The target was a SnoaL-like domain-containing protein from Actinomycetes.

Target sequence: MTDVHEIEQLLYRYAIAIDTRNWDLLDSCFTPDAAIVMSVAGRYPTPAHYRDKAKVVLAGLDATHHVFSAVTVQVDGDRATAHSYYQAQHCRNALAPRSLFLIGGWVDDELTRVDGRWLISSRRGTAVWFDGNPAVLDMDVQPGANPALLA

Starting binder: GRFEFIMENEKDVIDLMVYLDELNRQISPEEELSEDEIVEKAGERNPKFPEIAKALLERGMLHYI

Every structure and binding change described here was predicted by computation, not observed in an experiment.

## Mutant 1

We begin with two binder loop substitutions, Met61 to Asn and Tyr64 to Thr, which ranked far worse than the starting baseline. Met61 had rested against the target's Pro134, Leu137 and Asp138; Asn kept only Asp138. Thr traded the tyrosine's contacts with target Ser39, Ile103, Ala127 and Phe130 for Met38. Losing hydrophobic coverage probably hurt, though neither substitution was isolated.

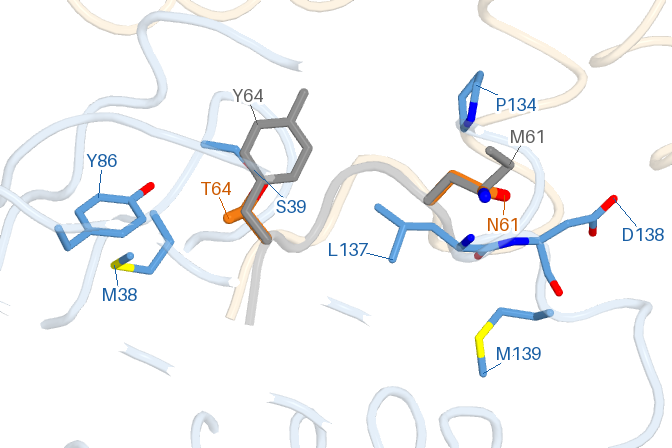
Tyr64 to Thr and Met61 to Asn near target Met38, Pro134 and Asp138, with old side chains gray, new ones orange and target residues blue. Dashes in these pictures mark polar contacts in a single prediction; the text follows the consensus of the predictions, so the two can differ.

## Mutant 2

With Arg2 to Lys and Asp21 to Gln, computed binding hardly moved. The binder's loop residue 2 lost its salt bridge to target Asp140, but binder Arg59 formed one instead, perhaps compensating. In the first helix, Gln21 gave up a hydrogen bond to the backbone of target Ala127 and reached Phe130.

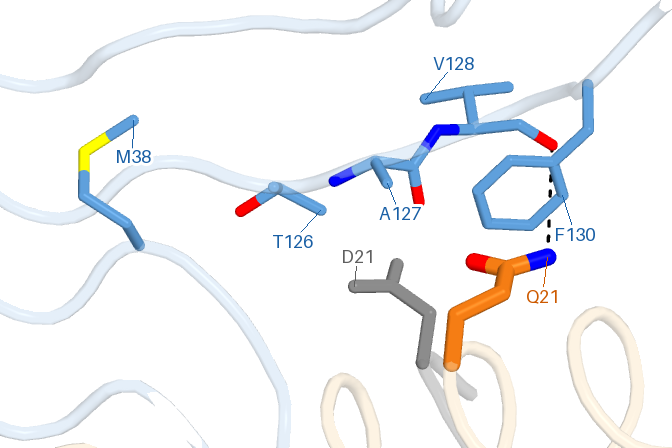
Asp21 to Gln beside target Thr126, Ala127 and Phe130.

## Mutant 3

Met17 to Trp with His63 to Glu ranked worse. On the binder's first helix, Trp kept the target's Phe101 and Phe130 and added Pro134 and Leu137, while binder Ile14 lost Pro134. Glu63 gained a salt bridge to target Lys53. The bulky ring may have crowded its neighbor; extra contacts were no guarantee of improvement.

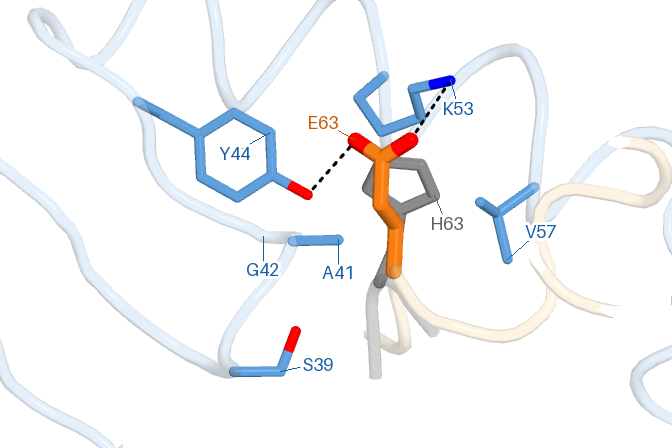
His63 to Glu near target Tyr44 and Lys53.

## Mutant 4

Computed binding went down with Leu20 to Trp and Pro29 to Asp. The larger helix residue still met only the target's Val40. In the binder's loop, Asp29 replaced a backbone hydrogen bond to target Arg43 with a salt bridge to Arg124, which may not have repaid the cost of drawing a charge out of water.

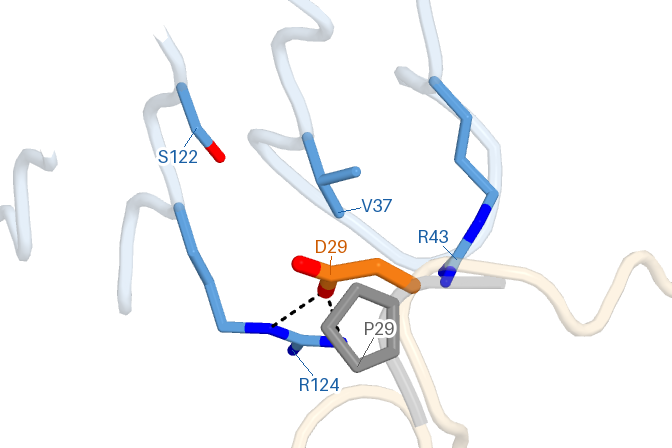
Pro29 to Asp near target Arg43 and Arg124.

## Mutant 5

Gly1 to Gln and Tyr64 to Met left the ranking essentially unchanged. Neither version of binder residue 1 held the target. Met64 kept target Ser39 and Phe130 and added Met38, while losing Ile103 and Ala127. A long hydrophobic side chain could apparently stand in for the ring.

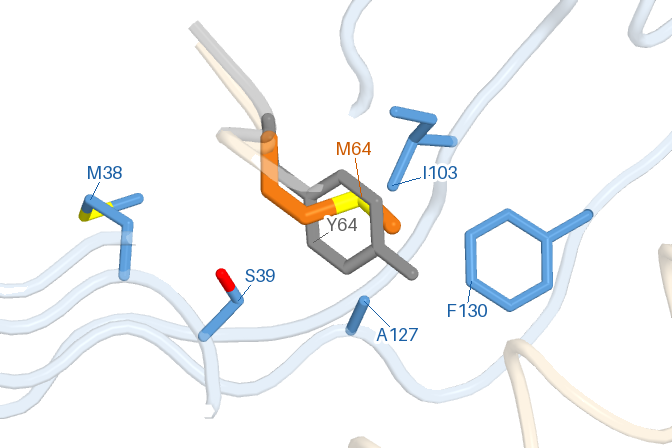
Tyr64 to Met among target Met38, Ser39 and Phe130.

## Mutant 6

Gly1 to Gln, now with Arg25 to Lys, again ranked level with the baseline. Gln1 stayed free, and on the binder's first helix Lys leaned on target Thr126 as Arg had, consistent with their similar reach and charge.

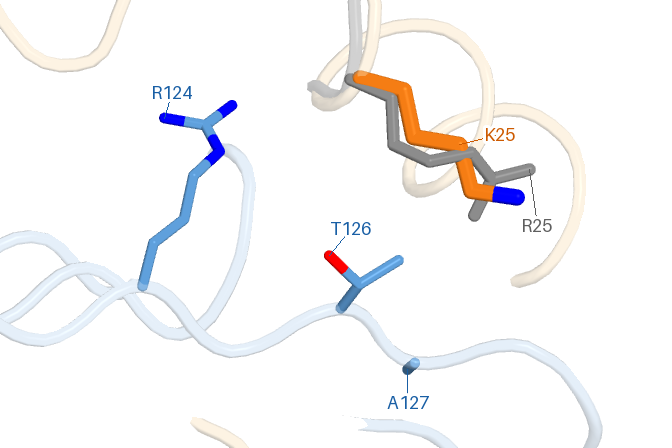
Arg25 to Lys beside target Thr126.

## Mutant 7

Met7 to Glu and Pro29 to Ile ranked better and became the baseline. Met7, in the binder's first helix, had only grazed target Asn133 and Ala135, and Glu made no lasting contact. Ile29 exchanged the backbone hydrogen bond to target Arg43 for contact with Val37. That hydrophobic pairing plausibly helped, although Glu7 may have contributed.

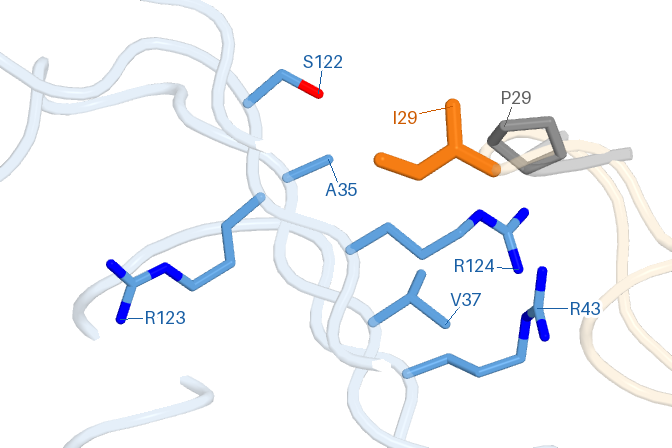
Pro29 to Ile near target Val37 and Arg43.

## Mutant 8

Asp21 to Glu with His63 to Asp made little difference to computed binding. The longer Glu kept the target's Ala127, reached Ser39 and hydrogen-bonded to the Val40 backbone. Asp63 formed a salt bridge with target Lys53 but let go of Tyr44, and binder Ile65 lost its backbone hydrogen bonds. Gains and losses may have canceled.

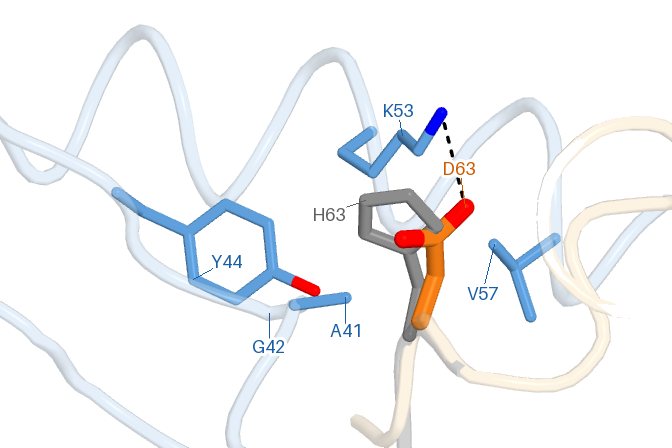
His63 to Asp near target Tyr44 and Lys53.

## Mutant 9

The ranking also held steady for Asn24 to Ser and His63 to Phe. Ser, in the binder's first helix, preserved hydrogen bonds to target Arg43 and Arg124 and added one to the Ser39 backbone. Phe63 lay against target Ala41 and Lys53, suggesting that the histidine's hydrogen bond to Tyr44 was dispensable.

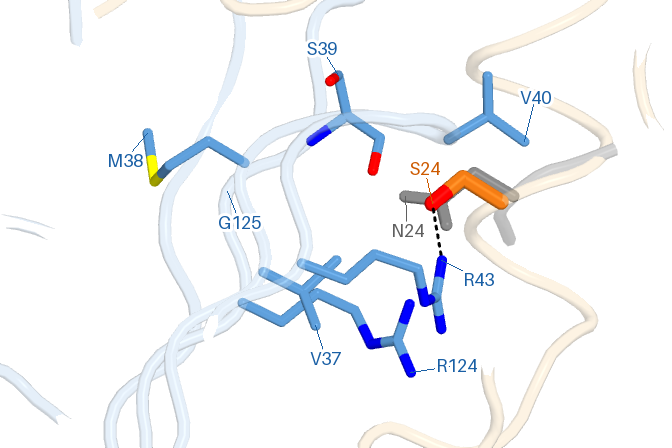
Asn24 to Ser among target Ser39, Arg43 and Arg124.

## Mutant 10

Glu31 to Asp and Ile38 to Phe ranked worse. The binder's loop residue 31 kept its backbone hydrogen bond to target Arg43, and residue 38, in the second helix, still touched Val40 and Ala41. Those contacts did not explain the drop, though binder Ile65 lost a hydrogen bond to target His90.

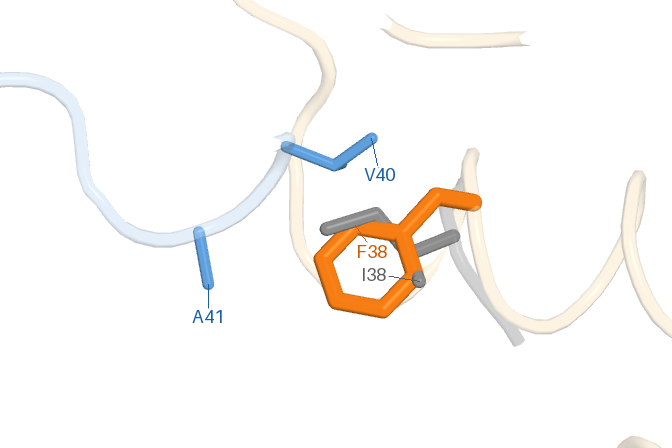
Ile38 to Phe beside target Val40 and Ala41.

## Mutant 11

With Arg25 to Ser and Ile65 to Lys, computed binding went down sharply. The binder's terminal Ile65 had nestled among target Ile18, Tyr50, Ala54, Val57 and Leu58, its backbone hydrogen-bonded to His66 and His90. Lys merely brushed target Arg43 and Tyr44, Ser25 left Thr126, and the binder shifted position. That greasy pocket probably disfavored a charge.

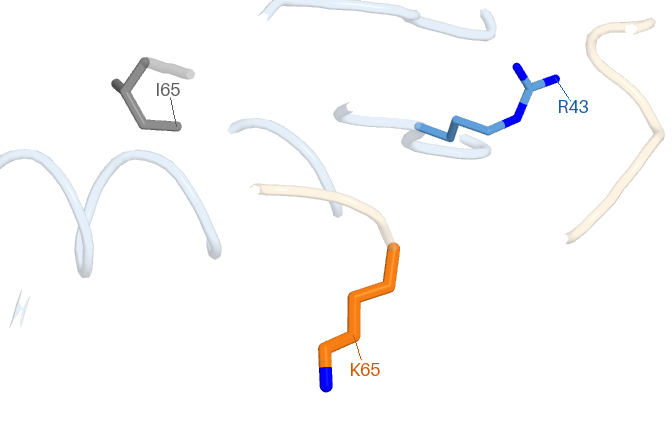
Ile65 to Lys near target Arg43, with the old binder overlaid on the new pose.

## Mutant 12

Phe3 to Val with Leu62 to Tyr ranked about the same as the baseline. Both sat in binder loops. Val largely withdrew from the target's Leu95 and Ala135, while Tyr kept the backbone hydrogen bond to Ser39 and extended from Ala41 to Gly42. Neither original side chain seemed essential.

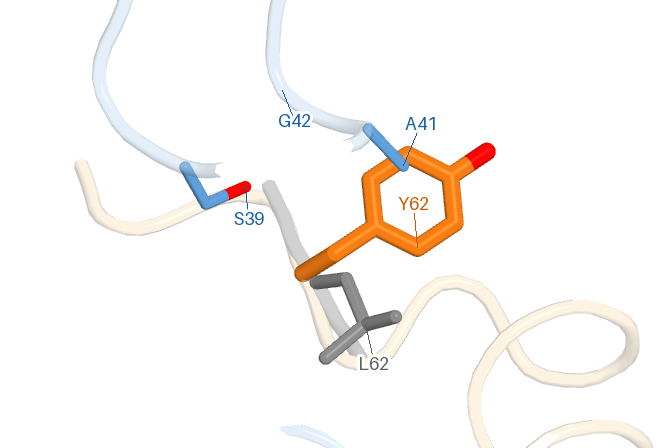
Leu62 to Tyr beside target Ser39, Ala41 and Gly42.

## Mutant 13

Ser28 to Tyr and Ile29 to Phe brought no clear change in computed binding. Binder residue 28 held target Arg43 through its backbone either way. Phe29 spread beyond target Val37 to Ala35, Ser122, Arg123 and Arg124, so this surface apparently accepted a larger hydrophobic group without rewarding it.

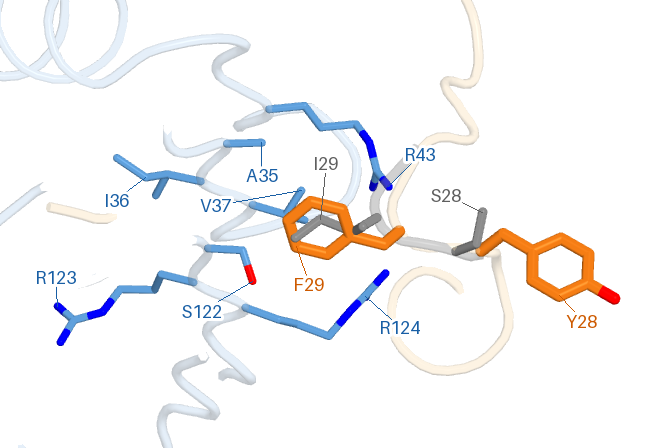
Ile29 to Phe and Ser28 to Tyr near target Val37, Arg43 and Arg124.

## Mutant 14

Arg2 to Gln plus Ile27 to Ala ranked worse. Binder residue 2 only skimmed target Asp138 and Asp140 before and after, and loop residue 27 kept its backbone hydrogen bond to Arg124. The contacts offered no clear cause; lost charge attraction or a looser loop were possibilities.

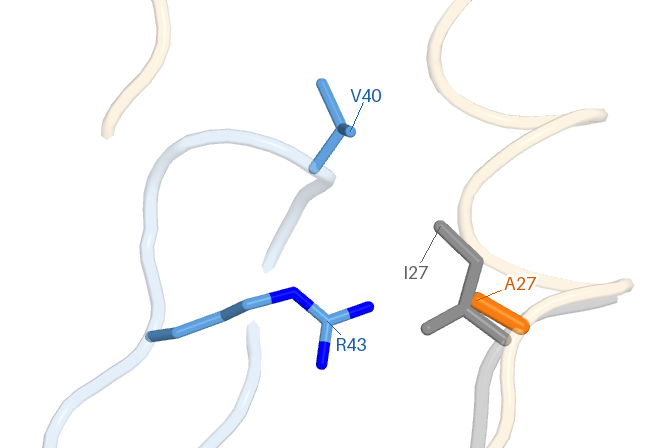
Ile27 to Ala near target Val40 and Arg43.

## Mutant 15

Computed binding went up with Asp21 to Glu and Lys54 to Glu, and both were carried forward. One extra methylene again let binder residue 21 reach past target Ala127 to Ser39 and the Val40 backbone. Residue 54, in the third helix, had no stable target contact either way. Glu21 was the likelier contributor, but its level result alongside Asp63 left the credit uncertain.

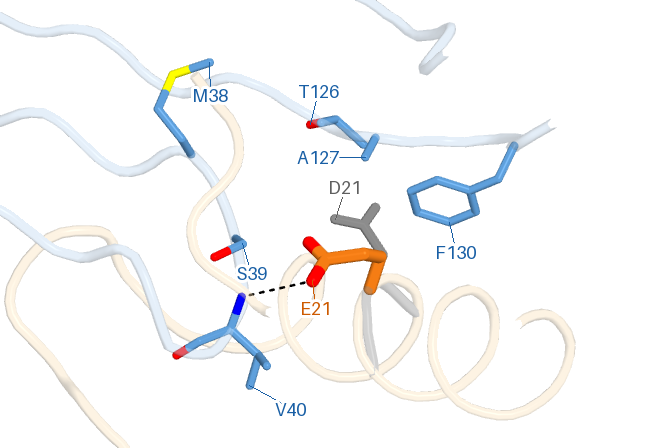
Asp21 to Glu near target Ser39, Val40 and Ala127.

## Mutant 16

Phe3 to Arg with Ile65 to Arg ranked worse than this new baseline. Arg3 lost the target's Leu95 and Ala135. Arg65 kept the backbone hydrogen bonds but, of the hydrophobic pocket, touched only target Tyr50. Since shrinking binder Phe3 had been tolerated, the poorly filled pocket was the stronger suspect.

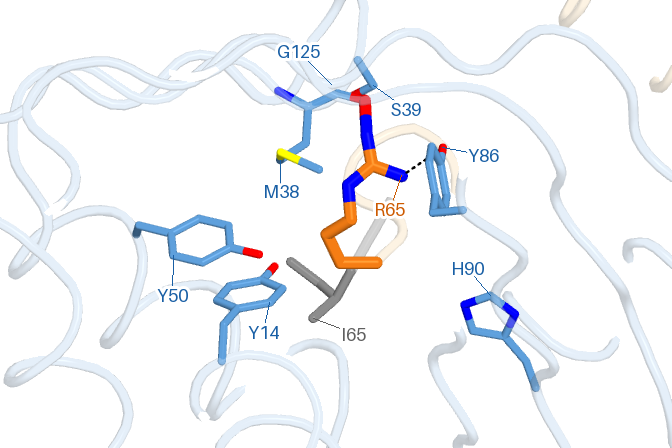
Ile65 to Arg near target Tyr50 and His90.

## Mutant 17

Glu10 to Trp and Ile65 to Val sent computed binding down. On the binder's first helix, Trp still touched target Pro134 but forfeited the salt bridge to Arg98. The shorter Val stayed in the pocket yet lost target Tyr50 and the His90 hydrogen bond. Either loss could have mattered.

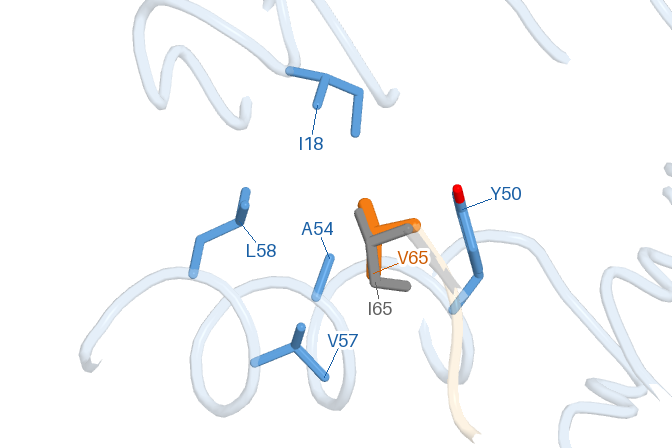
Ile65 to Val among target Ile18, Tyr50 and Leu58.

## Mutant 18

For Val13 to Tyr and Glu58 to Asn, the ranking stayed flat. Val13, in the binder's first helix, had pressed against target Pro134, which Tyr scarcely met. Residue 58, in the third helix, had no firm target contact in either form. Both positions looked peripheral.

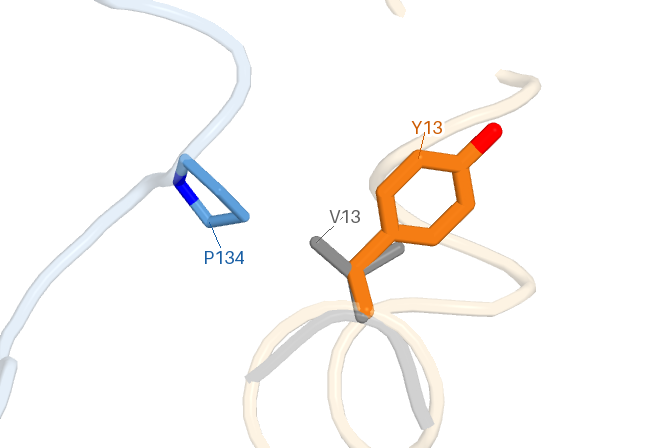
Val13 to Tyr beside target Pro134.

## Mutant 19

Ile6 to Thr with Leu33 to Arg ranked better and was kept. Neither new loop residue held the target, although Ile6 had touched target Pro134 and Ala135, and Leu33 had grazed Val40. Instead, binder Phe5 met target Ala135 and binder Glu7 met Arg98, while Phe3 lost contacts. The benefit may have been indirect, through rearrangement of the binder's N-terminus.

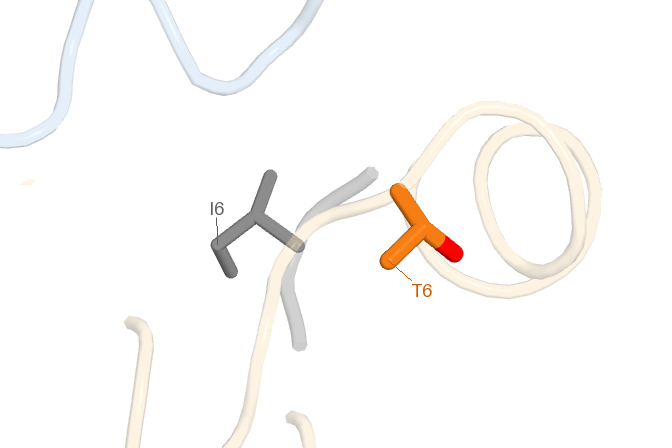
Ile6 to Thr, with the old binder overlaid on the new pose and no target residue close enough to draw.

## What the predictions favored

Mutant 19 was the best design overall, ranking far better than the start, with a confidently predicted interface. It carried Ile6 to Thr, Met7 to Glu, Asp21 to Glu, Pro29 to Ile, Leu33 to Arg and Lys54 to Glu.

Final binder: GRFEFTEENEKDVIDLMVYLEELNRQISIEEERSEDEIVEKAGERNPKFPEIAEALLERGMLHYI

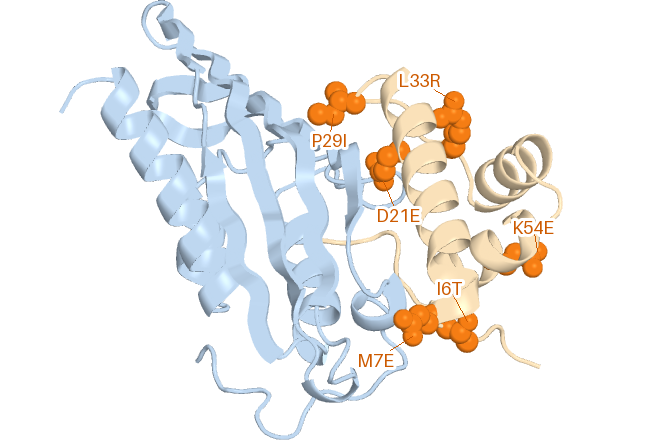
The whole final complex, with the target pale blue, the binder pale orange and side chains differing from the start as orange spheres.

The predictions favored a hydrophobic binder tail: Ile65 filling the target's pocket around Ile18, Tyr50 and Leu58, Tyr or Met at 64 against target Phe130, and probably Met61 over target Pro134 and Leu137. On the first helix, binder Ile14, Met17 and Val18 covered target Phe101 and Phe130, though only Met17 was varied.

Around that core, the favored binder had Glu10 paired with target Arg98, Glu21 reaching the target's Val40 backbone, and Asn or Ser at 24 bonding to target Arg43. The following loop held target Arg43 and Arg124 largely through its backbone, with Ile or Phe at 29 over target Val37.

Because substitutions came in pairs, the cautions remained inferences. The predictions argued against a charged or shorter side chain at binder position 65, small polar residues at 61 and 64 together, Asp at 29, and bulky aromatics at 10, 17, 20 or 38.